# Fitting a nanobody to the helices of an RNA 2'-phosphotransferase

How do you grip a surface that is part grease and part water-loving? The site on this Paenibacillus RNA 2'-phosphotransferase mixes helical leucines and isoleucines with glutamines and threonines, beside a strand and a glycine-containing loop. A binder has to cover the nonpolar atoms without stranding the polar ones.

The target sequence: MDKKTELSLSKFISKVLRHEAKRFGLDQDEDNFVNLTQFIQVIRQEFTGSASIVDIQYLLTSSEKQGIKRFQIEGDKVRATYKHTWKKGKQLNDNFTNDEL

The starting nanobody: QVQLVESGGGLVQAGGSLRLSCAASGSISSVDIVGWYRQAPGKQRELVATIFGIGYPTYADSVKGRFTISRDNAKNTVYLQMNSLKPEDTAVYYCRHTSYSGPPAYSYWGQGTQVTVSS

This is the structural model for those sequences.
């Protein structure tokens, strides 16, 4: 996957999880997780560039900013992370500020 | 058609170990999401562990540190190593594969294998 497509895909993933989950029919739970399988299908259907399922999986598991994973996968659920929401143990995501990753 | 066969269940004393296997037949992509779920009598089926894509494992809080999911792509098999077993782990354990070969995605379930942990 070239760098231009990688950046575009990473931004699209983040936009959907942070801002537009409901627009694409993804139900967020009280901790902002959406169903992982449904999310991947939304990205495959809606992303305008060329991205494989392997590319999506790579970004969801490997994308970091400032040493912090940009996305969290727990079982069959996924969400975007926010700066200062990550810590050992349970994490509350109560503050939606300009610290997105 | 993909068929999933779980094995490795049985009766074990508390504190013991079991290793579950989920062998797939047919065409399964190495990018499938594979998971283990369990259902105790009278309870809803719950997620135990998943392995996502190229080996990103996740676990339910109740099994973290005791259970390990792994994948052997050469054998088309997923394993669940269960250590330090407790009576509350007693359940039927189901393997699940999610395939992305066309919309919508399809999930395949195995027949289940019984795990019984005696105190």
């Amino acid at each position: 996957m070239d760098k231009k497509t990688e950046l575009s895909l990473s931004k699209f993933i983040s936009k959907v999880l942070r801002h537009e989950a409901k627009r694409f029919g993804l139900d967020q739970d009280e901790d902002n997780f959406v169903n992982l399988t449904q999310f991947i299908q939304v990205i495959r259907q809606e992303f305008t560039g060329s991205a494989s399922i392997v590319d999506i999986q790579y970004l969801l598991t490997s994308s970091e900013k400032q040493g912090i994973k940009r996305f969290q996968i727990e079982g069959d659920k996924v969400r975007a992370t926010y700066k200062h929401t990550w810590k050992k143990g349970k994490q509350l995501n109560d503050n939606f500020t300009n610290d997105e990753l | 058609q993909v068929q999933l066969v779980e094995s490795g269940g049985g009766l074990v004393q508390a504190g013991g170990s079991l290793r579950l296997s989920c062998a797939a037949s047919g065409s399964i992509s190495s990018v499938d999401i594979v998971g283990w779920y369990r259902q105790a009598p009278g309870k809803q089926r719950e997620l135990v562990a998943t392995i996502f894509g190229i080996g990103y494992p996740t676990y339910a809080d109740s099994v973290k540190g005791r259970f390990t999911i792994s994948r052997d792509n050469a054998k088309n098999t997923v394993y669940l190593q269960m250590n330090s077993l407790k009576p509350e782990d007693t359940a039927v354990y189901y393997c699940r594969h999610t395939s992305y070969s066309g919309p919508p995605a399809y999930s395949y379930w195995g027949q289940g294998t019984q795990v019984t942990v005696s105190s």

Residues are numbered sequentially along each chain, not by an antibody scheme. All structures and binding changes here are computed, not measured. Each design alters the parent, the best nanobody so far, in or beside its binding loops, CDR1 to CDR3.

## Design 1: threonine 50 to tyrosine

How does changing threonine 50 to tyrosine affect binding strength?

Prediction: it decreases. In CDR2, Thr50 rests against the target's Gly75 and hydrogen-bonds to its backbone. A tyrosine is probably too long for that close approach, though the model cannot place the variant reliably.

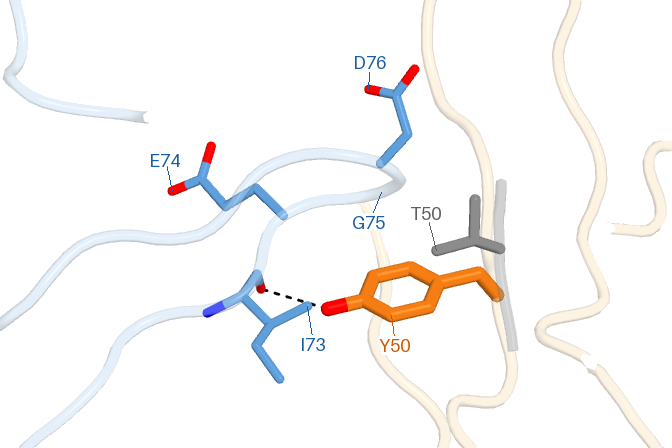
Threonine 50 to tyrosine near Gly75, with the old side chain gray, the new one orange and target residues blue. The close-ups each come from a single predicted structure, whose polar contacts are dashed; the discussion ignores those that don't recur across predictions.

## Design 2: valine 31 to isoleucine

Does changing valine 31 to isoleucine tighten or loosen the modelled complex?

Prediction: it loosens it. Val31, in CDR1, touches the target's Ile53 and makes a backbone hydrogen bond with Gln57. Isoleucine could in principle do both, so these contacts do not explain the loss.

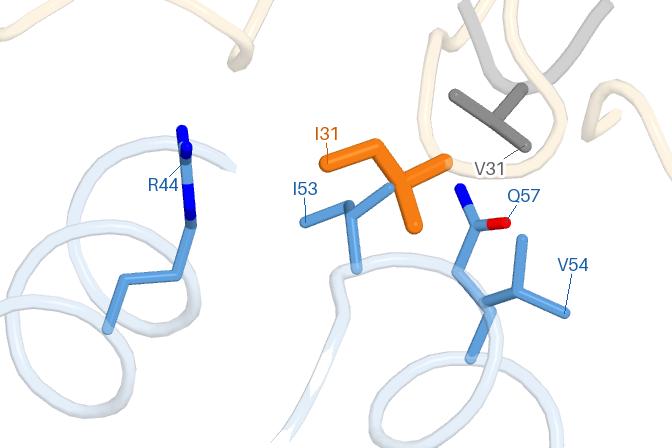
Valine 31 to isoleucine, overlaid on the parent near the target's Ile53 and Gln57.

## Design 3: proline 103 to aspartate

What is the binding outcome of changing proline 103 to aspartate?

Prediction: impaired binding. Pro103 only grazes the target's Gln41 and Gln45. The variant's position is uncertain, but losing proline's rigidity may unsettle CDR3.

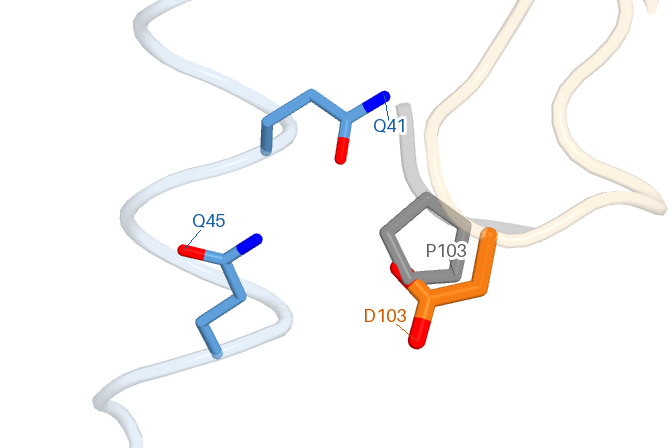
Proline 103 to aspartate beside the target's Gln41 and Gln45.

## Design 4: alanine 105 to glutamine

What does changing alanine 105 to glutamine do to binding strength?

Prediction: it falls. Ala105, in CDR3, lies against the target's Gln41. No dependable complex emerges, and a flexible amide may not repay the cost of leaving water here.

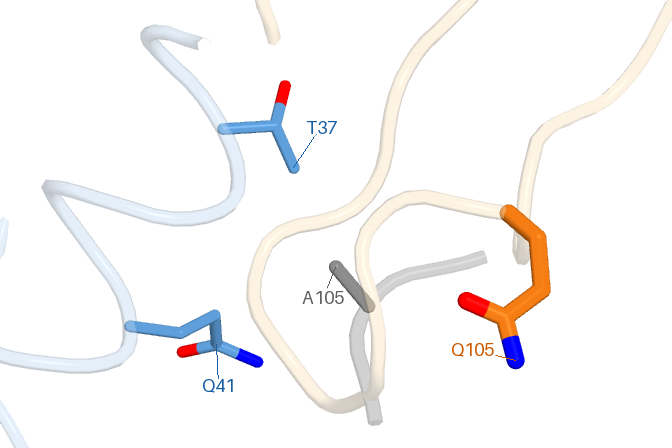
Alanine 105 to glutamine, overlaid on the parent near the target's Thr37 and Gln41.

## Design 5: threonine 98 to tyrosine

Is the complex tighter or looser after changing threonine 98 to tyrosine?

Prediction: looser. Thr98, in CDR3, meets the target's helix at Thr37. The ring may crowd that spot, although its contacts are unresolved.

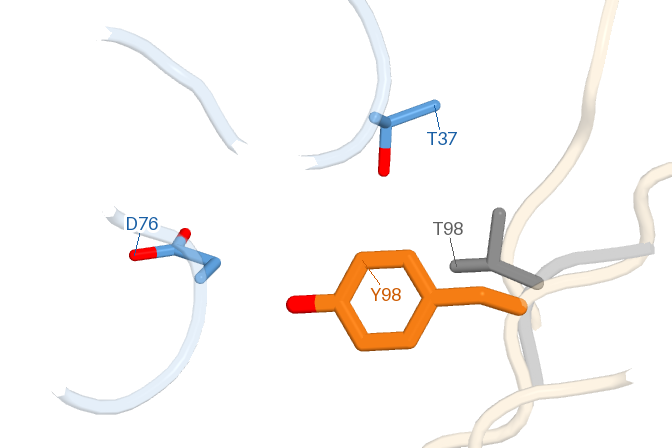
Threonine 98 to tyrosine near the target's Thr37 and Asp76.

## Design 6: phenylalanine 52 to glycine

How does binding fare on changing phenylalanine 52 to glycine?

Prediction: it is severely impaired. From CDR2, Phe52 reaches the target's Leu36, Ile40, Gln57, Leu60, Thr61 and Ile73. Glycine has no side chain, presumably leaving this largely nonpolar patch uncovered.

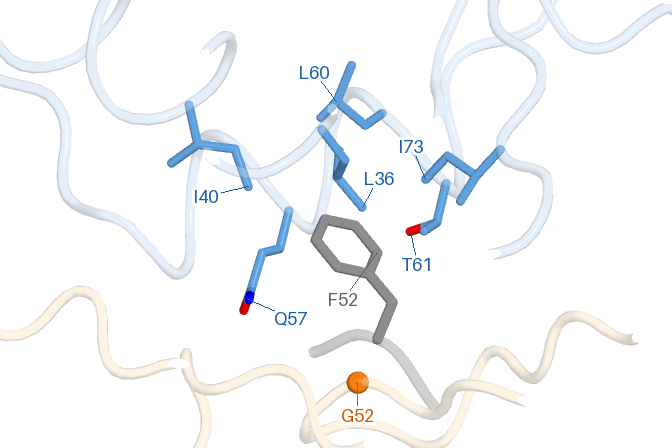
Phenylalanine 52 to glycine, overlaid on the parent among the target's Leu36, Ile40, Leu60 and Ile73.

## Design 7: tyrosine 56 to methionine

What is the impact on binding strength of changing tyrosine 56 to methionine?

Prediction: it drops. Tyr56, in CDR2, covers the target's Thr61 and Ile73. The model finds no convincing arrangement with methionine, which may be a poor substitute for a flat ring.

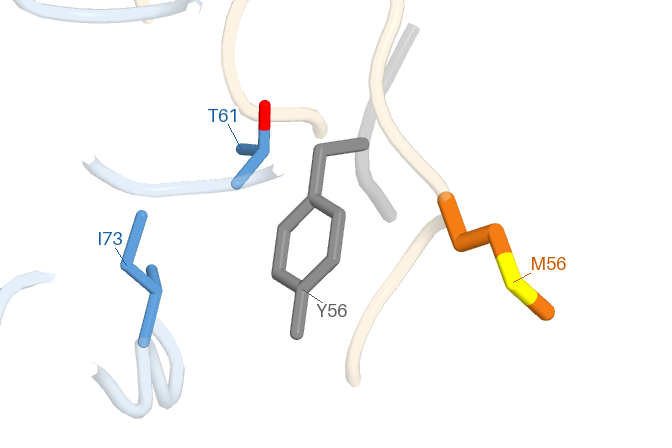
Tyrosine 56 to methionine beside the target's Thr61 and Ile73.

## Design 8: tyrosine 100 to isoleucine

Does changing tyrosine 100 to isoleucine tighten or loosen the complex?

Prediction: neither, to any clear degree. Like the tyrosine, Ile100 in CDR3 contacts the target's Thr37, Ile40 and Ile53 and keeps a backbone hydrogen bond with Arg44. Against Gln41, it trades packing for another backbone hydrogen bond.

Elsewhere, the binder's Ile33 gains Thr37 and its Ser101 bonds to Arg44, while Phe52 loses Thr61 and Ala105 loses Gln41. These shifts seem to cancel, and the parent stays.

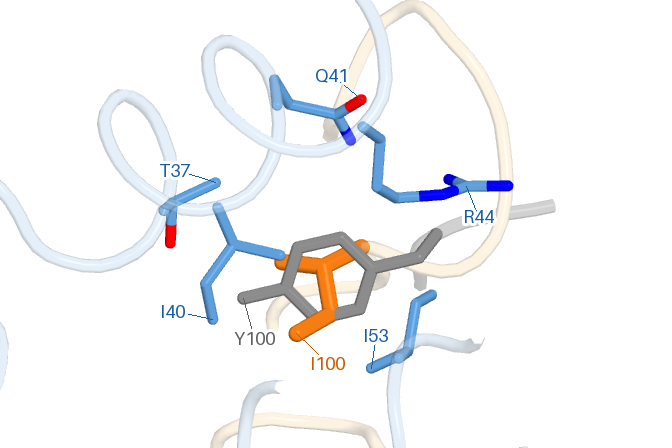
Tyrosine 100 to isoleucine among the target's Thr37, Ile40, Gln41, Arg44 and Ile53.

## Design 9: phenylalanine 52 to tyrosine

What binding outcome follows from changing phenylalanine 52 to tyrosine?

Prediction: impaired binding. The only addition is a hydroxyl, which may find no partner near the target's Leu36, Ile40 and Leu60. Where it ends up is unclear.

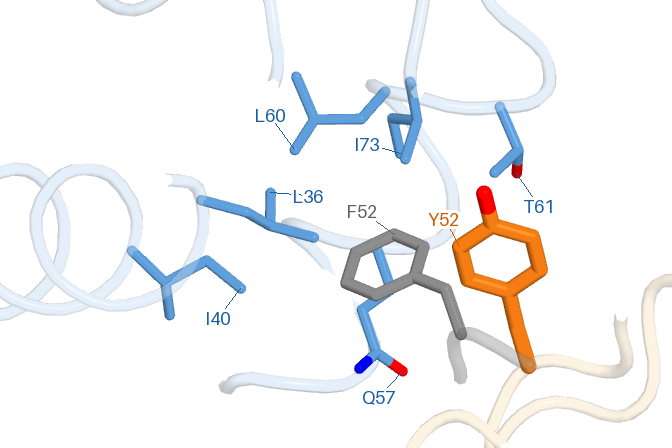
Phenylalanine 52 to tyrosine near the target's Leu36, Ile40, Leu60 and Ile73.

## Design 10: threonine 50 to valine, tyrosine 56 to tryptophan, threonine 98 to glutamine

How do these three changes affect binding strength?

Prediction: it falls sharply. Valine lacks the hydroxyl that Thr50 offers the target's Gly75, and the other changes put larger groups where the parent meets Thr61, Ile73 and Thr37. Blame cannot be divided among them.

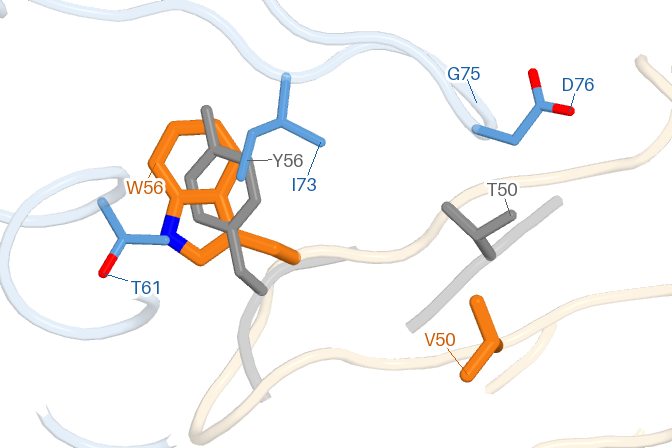
Tyrosine 56 to tryptophan and threonine 50 to valine near the target's Thr61, Ile73 and Gly75.

## Design 11: isoleucine 33 to valine, arginine 96 to glutamine, tyrosine 100 to aspartate

Does this trio tighten or loosen the complex?

Prediction: it loosens it greatly. In the parent, Ile33 of CDR1 touches the target's Leu36, and Arg96 of CDR3 brushes Asp76. The changes shorten the first, neutralise the second and bring a charge toward the target's Ile40 and Ile53. Any of them could contribute.

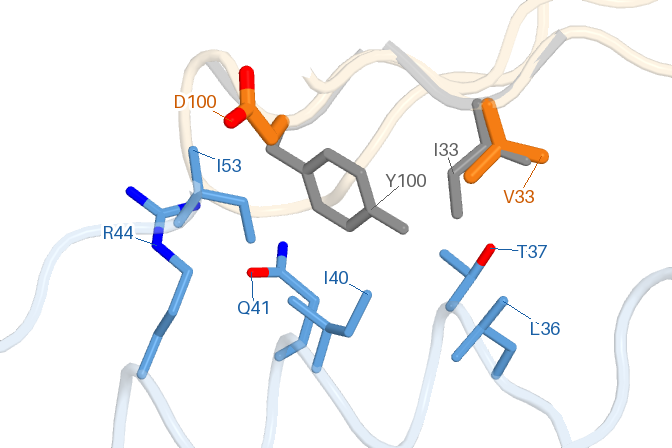
Tyrosine 100 to aspartate and isoleucine 33 to valine, overlaid on the parent near the target's Leu36, Ile40 and Ile53.

## Design 12: isoleucine 33 to valine

How does binding fare on changing only isoleucine 33 to valine?

Prediction: it is impaired, though less than with the trio. One carbon shorter, valine may fall short of the target's Leu36, but the model gives no trustworthy structure to check.

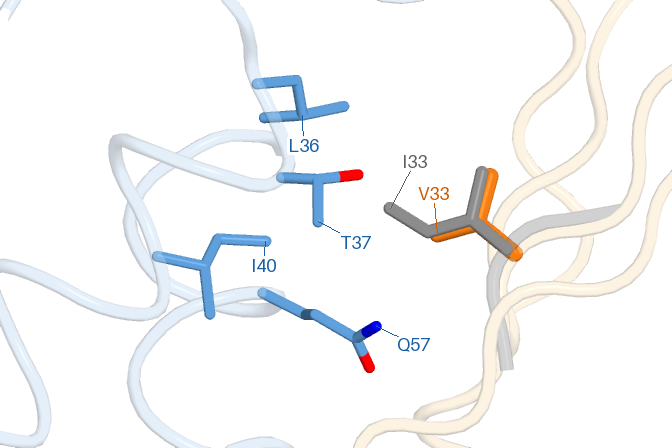
Isoleucine 33 to valine, overlaid on the parent near the target's Leu36 and Thr37.

## Design 13: tyrosine 100 to serine

What does changing tyrosine 100 to serine do to binding strength?

Prediction: it decreases. Small, polar serine probably cannot cover the target's Ile40 and Ile53 as tyrosine and isoleucine do.

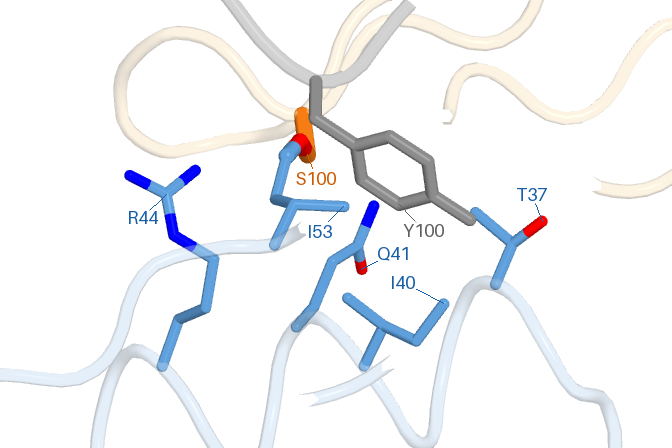
Tyrosine 100 to serine near the target's Thr37, Ile40 and Ile53.

## Design 14: isoleucine 33 to phenylalanine, threonine 50 to phenylalanine, phenylalanine 52 to asparagine

Is the complex tighter or looser with these changes?

Prediction: much looser. Rings replace the smaller groups facing the target's Leu36 and Gly75, and an amide replaces the ring on the nonpolar patch. Crowding and lost packing are both plausible, but inseparable here.

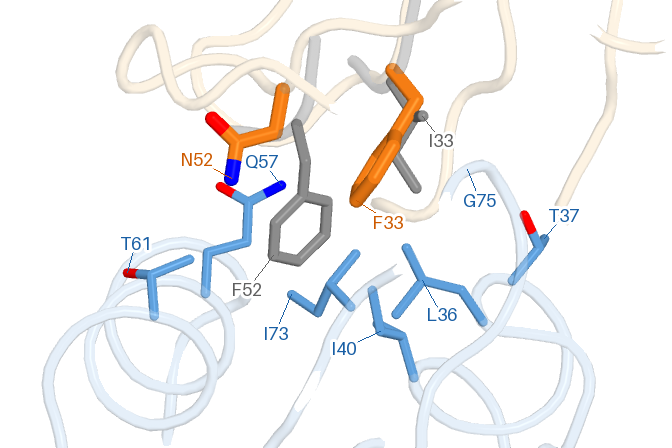
Phenylalanine 52 to asparagine and isoleucine 33 to phenylalanine, overlaid on the parent near the target's Leu36, Ile40 and Ile73.

## Design 15: glycine 53 to tryptophan, tyrosine 56 to asparagine, tyrosine 100 to leucine

What is the binding outcome of this combination?

Prediction: impaired binding. Bulk arrives in CDR2 where Gly53 skims the target's Gln57, and the ring over Thr61 and Ile73 disappears. Leucine keeps position 100 nonpolar, but its own effect is hidden by the other changes.

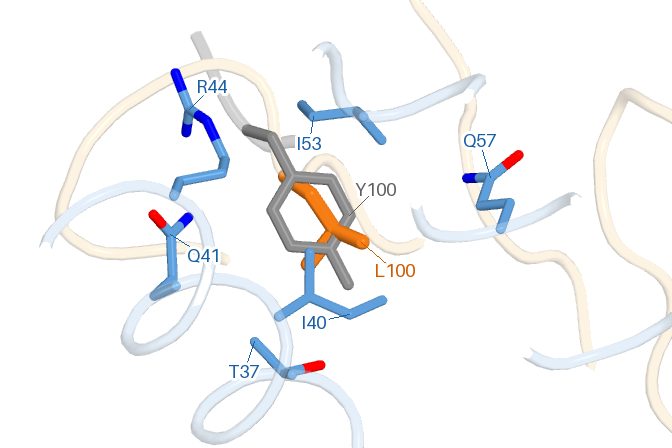
Tyrosine 100 to leucine near the target's Thr37, Ile40 and Ile53.

## Design 16: alanine 105 to tyrosine

How does changing alanine 105 to tyrosine affect binding strength?

Prediction: it increases. Tyr105 keeps alanine's contact with the target's Gln41 and extends to Thr37, while the binder's Tyr100 gives up Gln41 and its hydrogen bond with Arg44. A rigid ring may cover this helix in a way that glutamine cannot. This design becomes the parent.

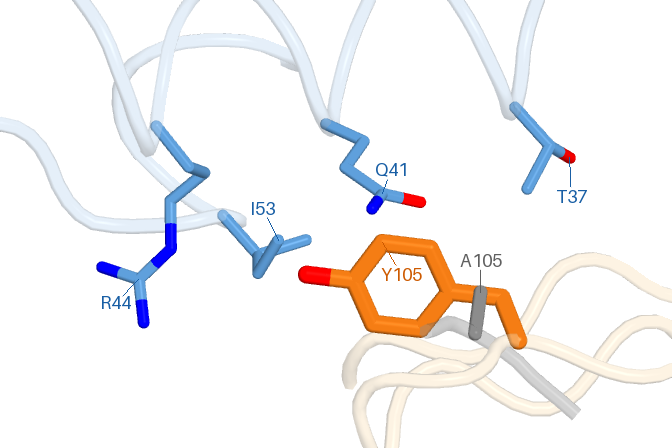
Alanine 105 to tyrosine beside the target's Thr37 and Gln41.

## Design 17: tyrosine 100 to methionine

Does changing tyrosine 100 to methionine tighten or loosen the complex?

Prediction: it tightens it. Met100 retains the target's Thr37, Ile40 and Ile53, though it loses the hydrogen bond that this parent's Tyr100 makes with Thr37. The binder's Phe52 also recovers contact with Ile40 and Leu60, suggesting that the pliable chain lets its neighbours settle. Met100 is carried forward with Tyr105.

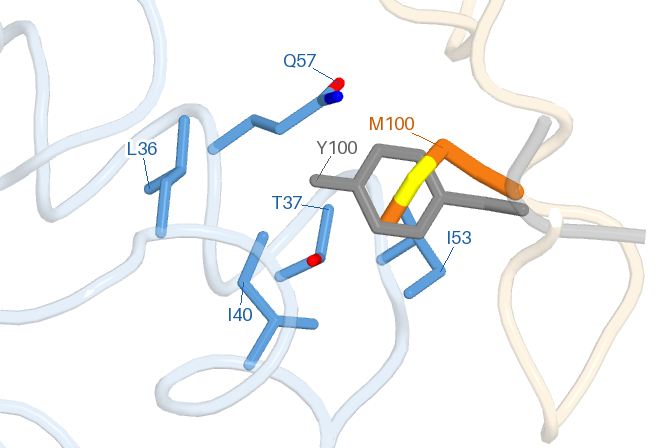
Tyrosine 100 to methionine among the target's Thr37, Ile40 and Ile53.

## Design 18: valine 31 to aspartate, valine 34 to methionine, phenylalanine 52 to leucine

How does binding fare with these three changes?

Prediction: it improves. Asp31 keeps valine's contact with the target's Ile53 and its backbone hydrogen bond with Gln57. Position 34, in CDR1, has no lasting target contact before or after. Of phenylalanine's partners Leu52 keeps only Gln57, and the binder's Ile33 loses Leu36.

In exchange, the binder's Gly53 and Ile54 form backbone hydrogen bonds with Gln57, and Ile54 also lies against it. CDR2 appears to settle differently on the helix, but no single change can take the credit. All three are kept.

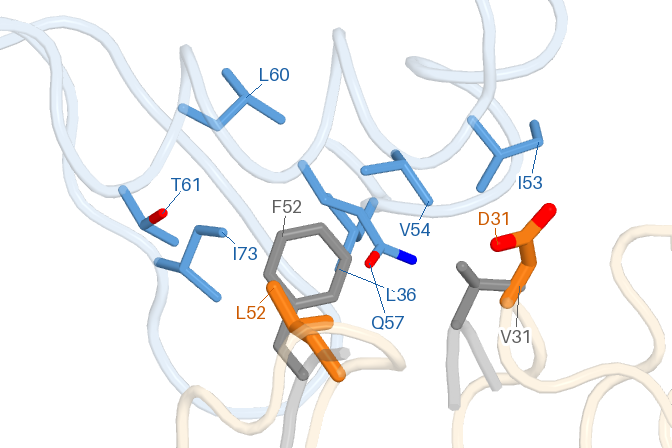
Phenylalanine 52 to leucine and valine 31 to aspartate near the target's Ile53, Val54 and Gln57.

## What this target wants

Design 18 is the best overall, carrying Asp31, Met34, Leu52, Met100 and Tyr105. It is predicted to bind far better than the start, with moderate confidence in its interface.

The final sequence: QVQLVESGGGLVQAGGSLRLSCAASGSISSDDIMGWYRQAPGKQRELVATILGIGYPTYADSVKGRFTISRDNAKNTVYLQMNSLKPEDTAVYYCRHTSMSGPPYYSYWGQGTQVTVSS

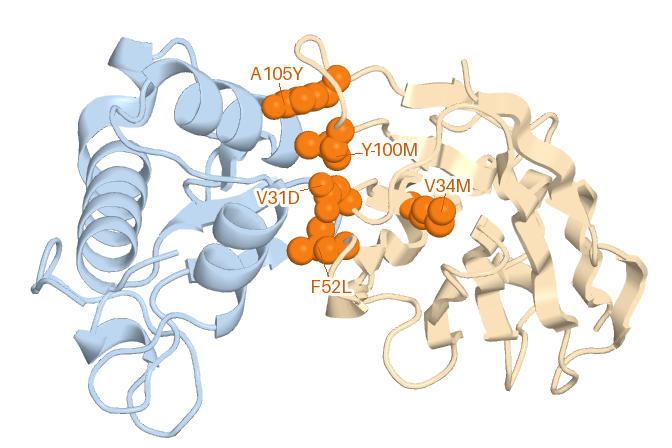
The final complex, with the target pale blue, the binder pale orange and changed side chains as orange spheres.

The predictions favor a tyrosine at binder position 105, across the target's Thr37, Ile40 and Gln41, and a sizeable nonpolar chain at 100, best methionine, against Ile40 and Ile53. The target's Gln57 is the polar hub, engaged by backbone hydrogen bonds from binder residues 31, 53 and 54. Position 52 appears to suit a hydrocarbon side chain: phenylalanine, or leucine in the company of Asp31 and Met34.

Around that core, the best model keeps Thr50 and Thr58 hydrogen-bonded to the backbone of the target's Gly75, Tyr56 on Thr61, and Arg96 in a salt bridge with Asp76. The predictions also favor leaving the binder's Ile33 and Pro103 alone. They argue against bulky rings at 50 and 98, glycine or tyrosine at 52, serine at 100 and glutamine at 105.